Engineer: The target is a carboxymuconolactone decarboxylase-like domain-containing protein from Planctomycetota.

Target sequence: MARRRGRCVCHNAIFDPSDSRRGDNMIPKRYRQMHADHPEYMRAYEDLGKAARESGPLNDREVALVKLAISLGAGLEGAAHSHCRKALEAGCTPDDLRHVAMLSAPTIGFPTMMRAKSWVEDVIDPKPE

Starting minibinder sequence: SESERLLAELRRIIRRVQRGDIEAVDELADFLEEKAPRLPESDPRVRRALRKARALVEEVLTNLGDGPAAPDGIAGWARRLAAAQ

Computed backbone of the complex, before any changes:
Amino acid sequence: MARRRGRCVCHNAIFDPSDSRRGDNMIPKRYRQMHADHPEYMRAYEDLGKAARESGPLNDREVALVKLAISLGAGLEGAAHSHCRKALEAGCTPDDLRHVAMLSAPTIGFPTMMRAKSWVEDVIDPKPE
Amino acid sequence: SESERLLAELRRIIRRVQRGDIEAVDELADFLEEKAPRLPESDPRVRRALRKARALVEEVLTNLGDGPAAPDGIAGWARRLAAAQ
């Protein structure tokens, strides 16, 4: 089945990274500045992401779990939050995400795993401020 | 005091970002660069708020850099964040 659900017919020219006024409320200013200052760098970076995604057989669920695991291992709290949300959208369950955190302990150590797990819980079971 | 007013401002911006307010993301990044140095990190409330703020900015940058070069970037992140609240 090659057809993607939800393809937008108006998609063809909606976003132009060189037109900062058109994307102000959709793209943070600092990200736009990187595109304005280093357009070839940013395109290559975005192309690398696409190529990495397409370089093998992992499905969307598996990709999301792997990217979460990388973020937890690298100690990147914000990246871990982002990949938790993307994993849920890709069809992963909260228990899947907890399992990824738990698996990290033999590799990154128990105290580091506890911090990683707390970042997963921030998304799955957010506490009031 | 200036510190209490800055902390209150930071907390308001954080809450807006958590609700998916895309414009607040720029305000948060601006706060971190321009005003955060004036906050006393001896205050545990300040340390907690700054850690959360930096994590939120990193989350947005991760979402943008990891996604396709498409409109789903910051808007997709905002929708996912709002759905979790």
């Amino acid at each position: 089945m090659a057809r993607r659900r939800g393809r937008c017919v108006c998609h063809n020219a909606i976003f132009d990274p060189s037109d900062s006024r058109r994307g102000d409320n959709m793209i943070p200013k600092r990200y736009r500045q990187m595109h304005a200052d280093h357009p070839e760098y940013m395109r290559a970076y975005e192309d690398l992401g696409k190529a990495a995604r397409e370089s093998g057989p992992l499905n969307d669920r598996e990709v999301a779990l792997v990217k979460l695991a990388i973020s937890l291992g690298a100690g990147l709290e914000g990246a871990a939050h982002s990949h938790c949300r993307k994993a849920l959208e890709a069809g992963c369950t909260p228990d899947d995400l907890r399992h990824v955190a738990m698996l990290s302990a033999p590799t990154i150590g128990f105290p580091t795993m506890m911090r990683a797990k707390s970042w997963v819980e921030d998304v799955i079971d957010p506490k009031p401020e | 005091s200036e510190s209490e007013r800055l902390l209150a401002e930071l907390r308001r911006i954080i809450r807006r970002v958590q609700r998916g307010d895309i414009e607040a993301v720029d305000e948060l990044a601006d706060f971190l660069e321009e005003k955060a140095p004036r906050l006393p990190e001896s205050d545990p409330r300040v340390r907690r708020a700054l850690r959360k703020a930096r994590a939120l900015v990193e989350e947005v940058l991760t979402n943008l850099g990891d996604g396709p070069a498409a409109p789903d970037g910051i808007a997709g992140w905002a929708r996912r964040l709002a759905a979790a609240q």

Analyst: All structures and effects on binding here are computational predictions, not measurements.

Engineer: What does A70P do, in the binder's loop between helices 3 and 4?

Analyst: It is predicted to be neutral. Neither alanine nor the more rigid proline holds a lasting contact with the target. Binder Thr62 gains a backbone hydrogen bond to target Lys86, but the starting design remains the running best.

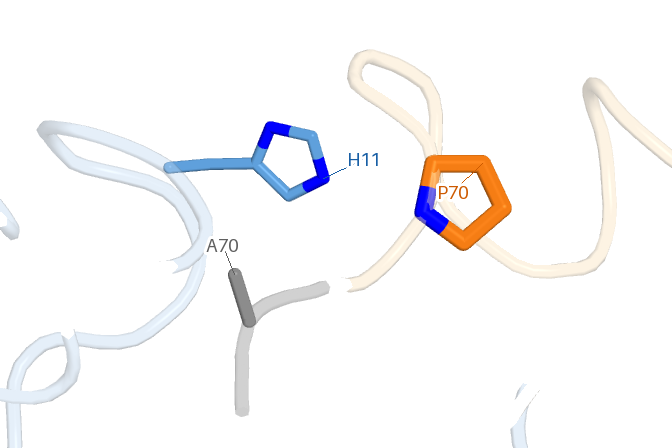
A70P near target His11, with the old binder overlaid on the new pose, the old side chain gray, the new one orange and target residues blue. Only one of the repeated predictions is pictured each time, with dashes for its possible hydrogen bonds; only those that persist from model to model count as bonds in the text.

Engineer: And E59T, in helix 3?

Analyst: Predicted binding is about the same, so Glu59 stays. Glutamate lies against target Gly78, His81 and Ser82 and forms a salt bridge with Arg85. The shorter threonine keeps only Gly78, hydrogen bonding to its backbone. The pose shifts, and new hydrogen bonds between binder Asp26 and target Arg30 may help offset the losses.

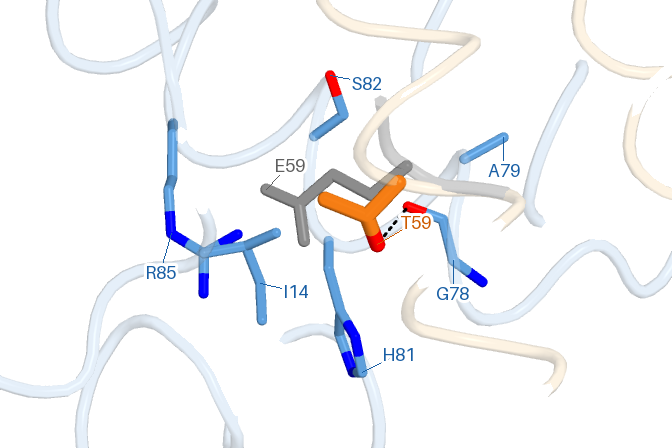
E59T with target Gly78, His81, Ser82 and Arg85.

Engineer: How does D26M fare, in helix 2?

Analyst: It is predicted to impair binding and is dropped. Asp26 rests against target Pro28 and Lys29 and hydrogen bonds to the Lys29 backbone. Methionine is poorly suited to that bond, a plausible cause, though the mutant cannot be placed reliably.

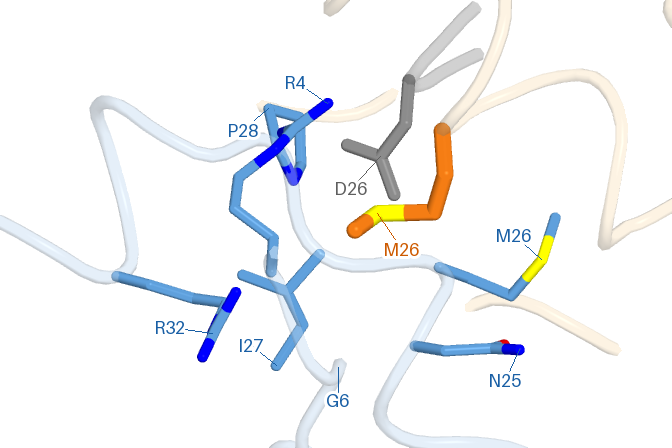
D26M with target Asn25, Met26, Ile27 and Pro28.

Engineer: What about L64M, in helix 3?

Analyst: The mutation is computed to be neutral and is not kept. Leucine nestles against target Pro28 and Tyr31. Methionine covers both and reaches Ile27, while the backbone hydrogen bond to Tyr31 disappears and binder Ile74 loses Ile27. Either hydrophobic side chain seems to suit this patch.

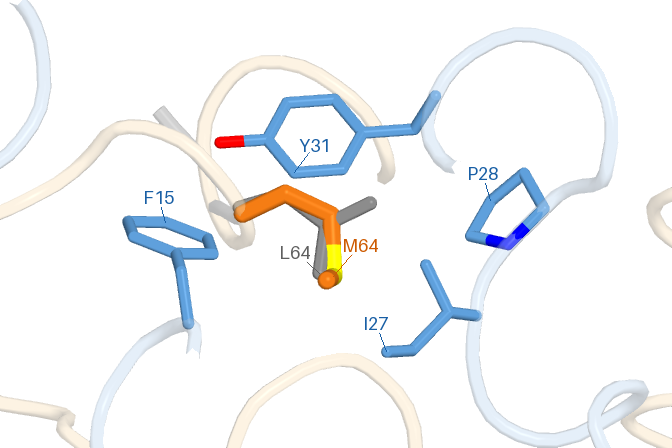
L64M with target Phe15, Ile27, Pro28 and Tyr31.

Engineer: What happens with E59R?

Analyst: Predicted binding is weaker, so the running best stands. Arginine puts a positive charge where glutamate pairs with target Arg85. Repulsion or bulk could be responsible, but the new pose is too uncertain to tell.

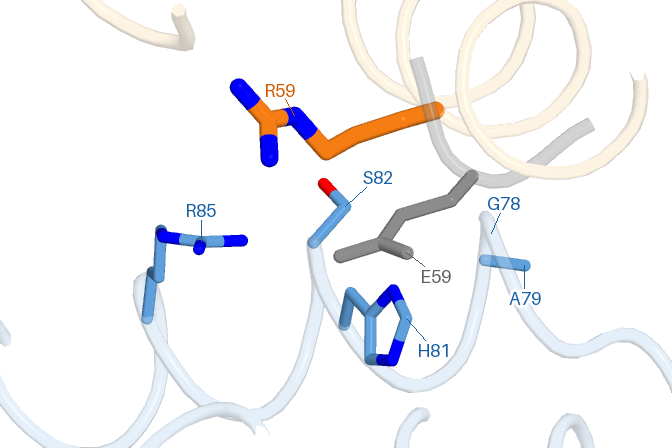
E59R with target Gly78, His81, Ser82 and Arg85.

Engineer: And Q18E, in helix 1?

Analyst: It is predicted to be neutral and is left out. Gln18 hydrogen bonds to target Glu129, whereas glutamate finds no stable partner. That bond appears dispensable.

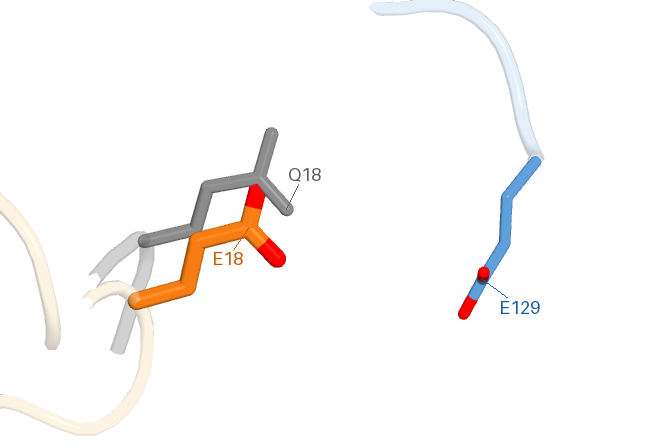
Q18E with target Glu129.

Engineer: How does E59Q compare with the running best?

Analyst: It is computed to be unfavorable and is discarded. Glutamine resembles glutamate in shape but cannot form the salt bridge to target Arg85, and no dependable pose emerges. Lost charge cannot be the whole explanation, because threonine is tolerated, perhaps through its own hydrogen bond to target Gly78.

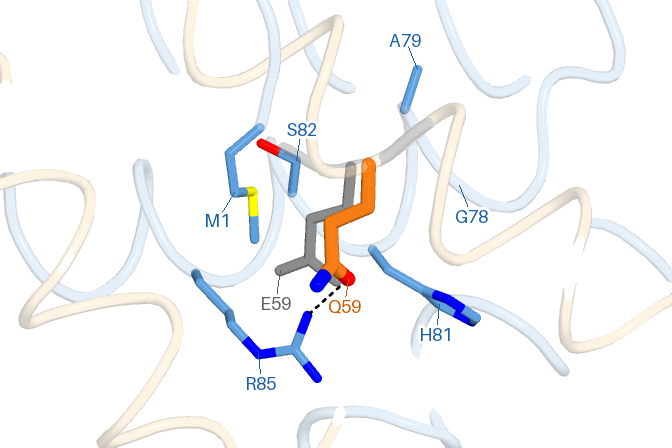
E59Q with target Gly78, His81, Ser82 and Arg85.

Engineer: What does P68E do in the loop?

Analyst: It is predicted to improve binding, and this mutant becomes the running best. Proline has no persistent target contact, while glutamate forms a salt bridge with target Lys67. The new charge pair probably outweighs the contact lost between binder Ile74 and target Ile27.

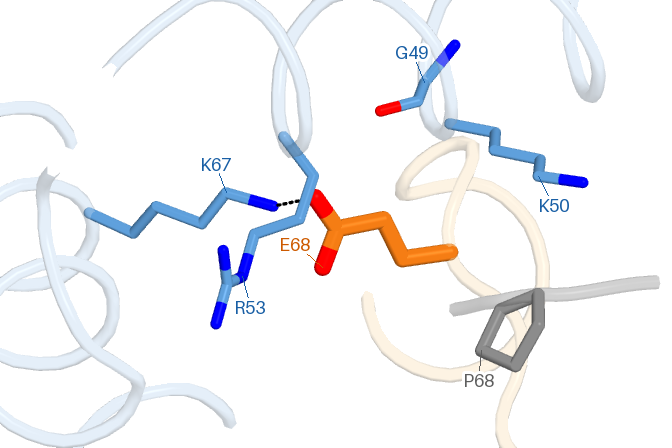
P68E with target Gly49, Lys50, Arg53 and Lys67.

Engineer: With Glu68 in place, what about E58Q in helix 3?

Analyst: Predicted binding is essentially unchanged, so Glu58 stays. Both residues touch target Leu76 and Gly78 and hydrogen bond to the backbone of Glu77 and Gly78, with glutamine adding Ala79. Such bonds need a polar group but no charge, which may explain the tolerance.

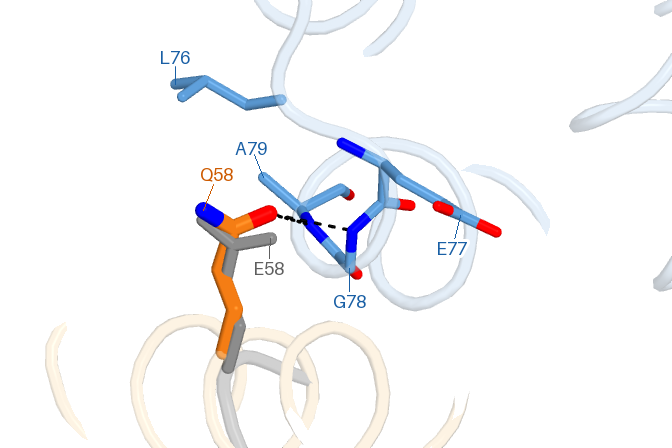
E58Q with target Leu76, Glu77, Gly78 and Ala79.

Engineer: And A29Y, in helix 2?

Analyst: This is computed to be neutral and is not carried forward. Alanine already sits against target Arg30, and the much larger tyrosine finds no additional partner.

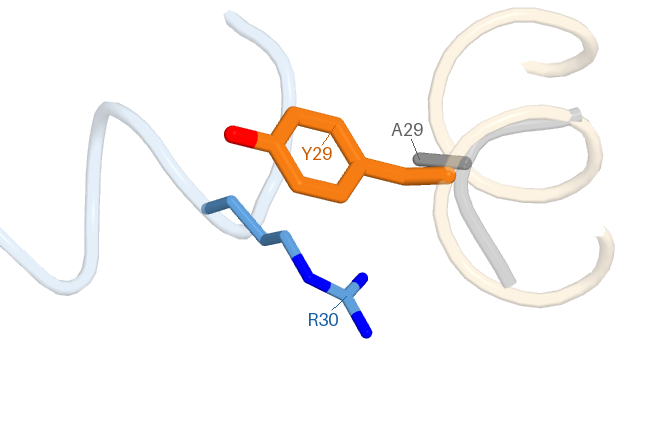
A29Y with target Arg30.

Engineer: What comes of T62F, in helix 3?

Analyst: The predicted effect is neutral, leaving Thr62 in place. Threonine contacts target Ala79, Ser82 and His83. Phenylalanine keeps Ala79 and exchanges the polar pair for Leu76, while binder Leu61 meets target Tyr31. It looks like an even trade.

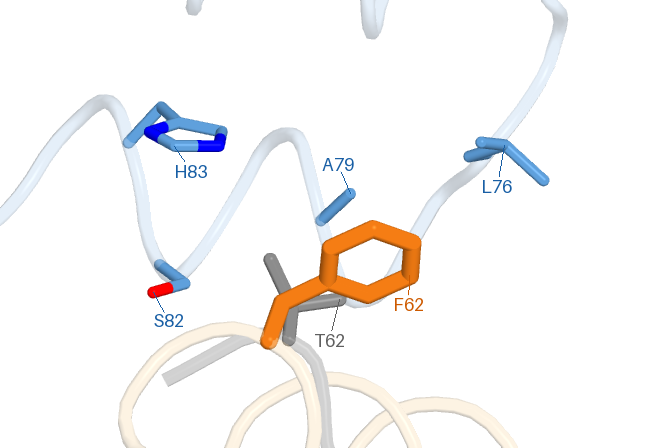
T62F with target Leu76, Ala79, Ser82 and His83.

Engineer: And N63D, one residue along?

Analyst: It is predicted to be beneficial and joins P68E in the running best. Asparagine at this stage only leans on target Lys86. Aspartate retains that contact, hydrogen bonds to target Ser82 and bonds to Lys86 through its own backbone. A negative charge probably suits the neighboring lysine. Elsewhere, binder Gly67 gains a backbone hydrogen bond with target Lys50, and binder Arg79 a salt bridge with target Glu89.

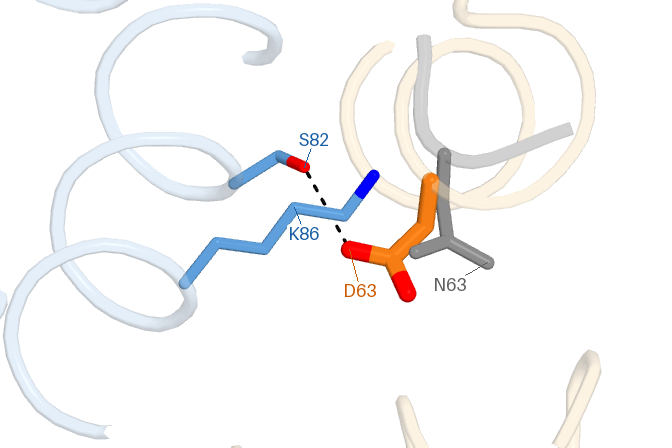
N63D with target Ser82 and Lys86.

Engineer: What does the loop mutation A69I do?

Analyst: Predicted binding is weaker, and it is not adopted. Alanine has no consistent contact here, and isoleucine only grazes target His11. The pose shifts, breaking the salt bridge from binder Asp30 to target Lys29 and separating binder Arg80 from target Lys86. The loop may accommodate the extra bulk poorly.

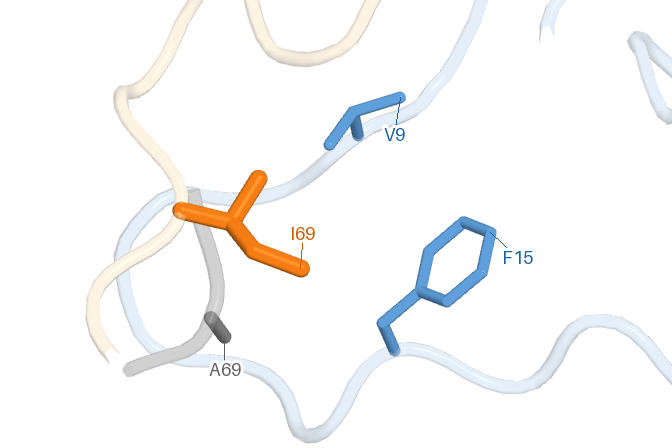
A69I with target Val9 and Phe15.

Engineer: How about E68L?

Analyst: It is predicted to be deleterious, so Glu68 remains. In the running best, glutamate forms salt bridges with target Arg53 and Lys67. Leucine instead lies against target Tyr31 and Glu46 in a shifted pose, and binder Gly65 and Gly67 lose backbone hydrogen bonds to the target. A new salt bridge between binder Asp63 and target Lys86 apparently fails to compensate.

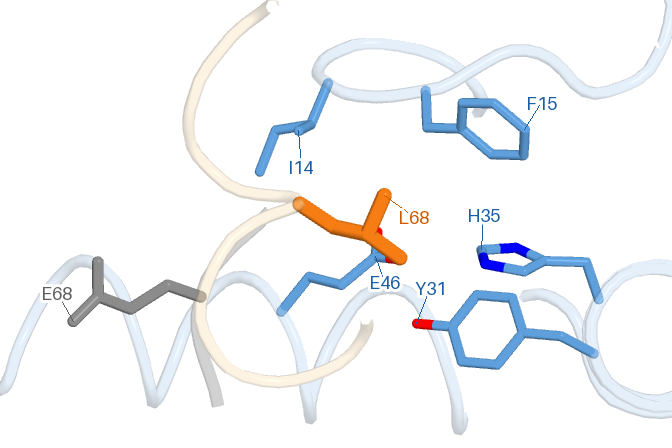
E68L with target Tyr31, His35 and Glu46, the old binder overlaid on the new pose.

Engineer: And W77R, in helix 4?

Analyst: It is computed to be favorable and is added to the running best. Neither tryptophan nor arginine steadily touches the target, so direct contacts do not explain the result. The pose shifts: binder Ile22 gains target Ile27 and Pro28, and binder Asp26 bonds to the backbone of target Arg30. Other contacts go, including the salt bridge from binder Asp30 to target Lys29.

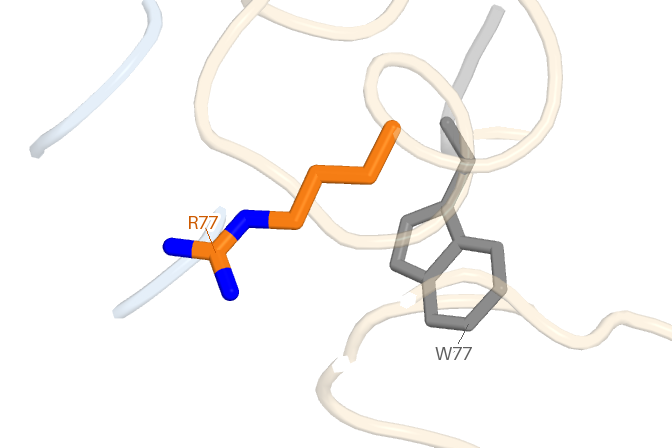
W77R with the old binder overlaid on the new pose and no target residue near enough to draw.

Engineer: What happens with A69F, in the loop?

Analyst: Predicted binding is far weaker, and the running best stands. Ala69 now touches target Ile14 and shares a backbone hydrogen bond with Asn12. Phenylalanine meets target Ile27 instead, and the pose moves. Binder Gly67 loses its backbone bond to target Ile14, and binder Glu68 loses target Asn12 and Lys86. As with isoleucine, a larger side chain seems to disturb the fit.

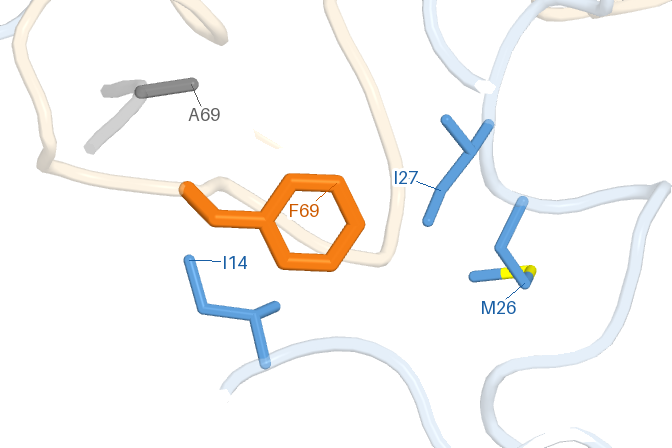
A69F with target Ile14, Met26 and Ile27, the old binder overlaid on the new pose.

Engineer: Which design is best overall?

Analyst: The one carrying N63D, P68E and W77R, whose predicted binding is far stronger than the starting design's, with a confidently modelled interface.

Final sequence: SESERLLAELRRIIRRVQRGDIEAVDELADFLEEKAPRLPESDPRVRRALRKARALVEEVLTDLGDGEAAPDGIAGRARRLAAAQ

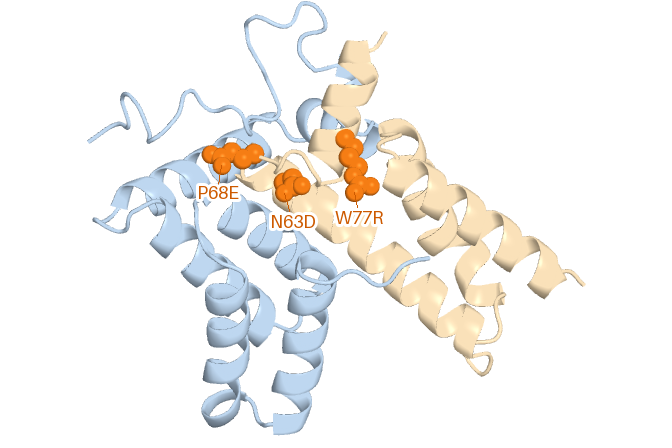
The final complex, with the target pale blue, the binder pale orange and the side chains changed by N63D, P68E and W77R as orange spheres.

Engineer: What does this target want from a binder?

Analyst: The predictions favor acidic side chains facing its basic residues. On binder helix 3, Glu59 pairs with target Arg85, Asp63 with Lys86, and Asp66 with Lys67 and Lys86. On helix 2, Asp30 and Glu33 pair with target Arg30, while Asp26 bonds to the nearby target backbone. Hydrophobic binder residues Ile22, Val25, Val60 and Leu64 gather around target Pro28. Several of these roles rest on modelled contacts alone, untested by mutation.

In the binder's loop, the predictions favor a small residue at 69, where the backbone pairs with target Asn12, and glutamate at 68, although its salt bridges are absent from the final pose. Arginine is preferred at 77, apparently for indirect reasons. Binder positions 18, 29, 58, 62, 64 and 70 tolerate the substitutions tried, without gain. The changes predicted to be worth avoiding are methionine at 26, arginine or glutamine at 59, leucine at 68 and bulky side chains at 69.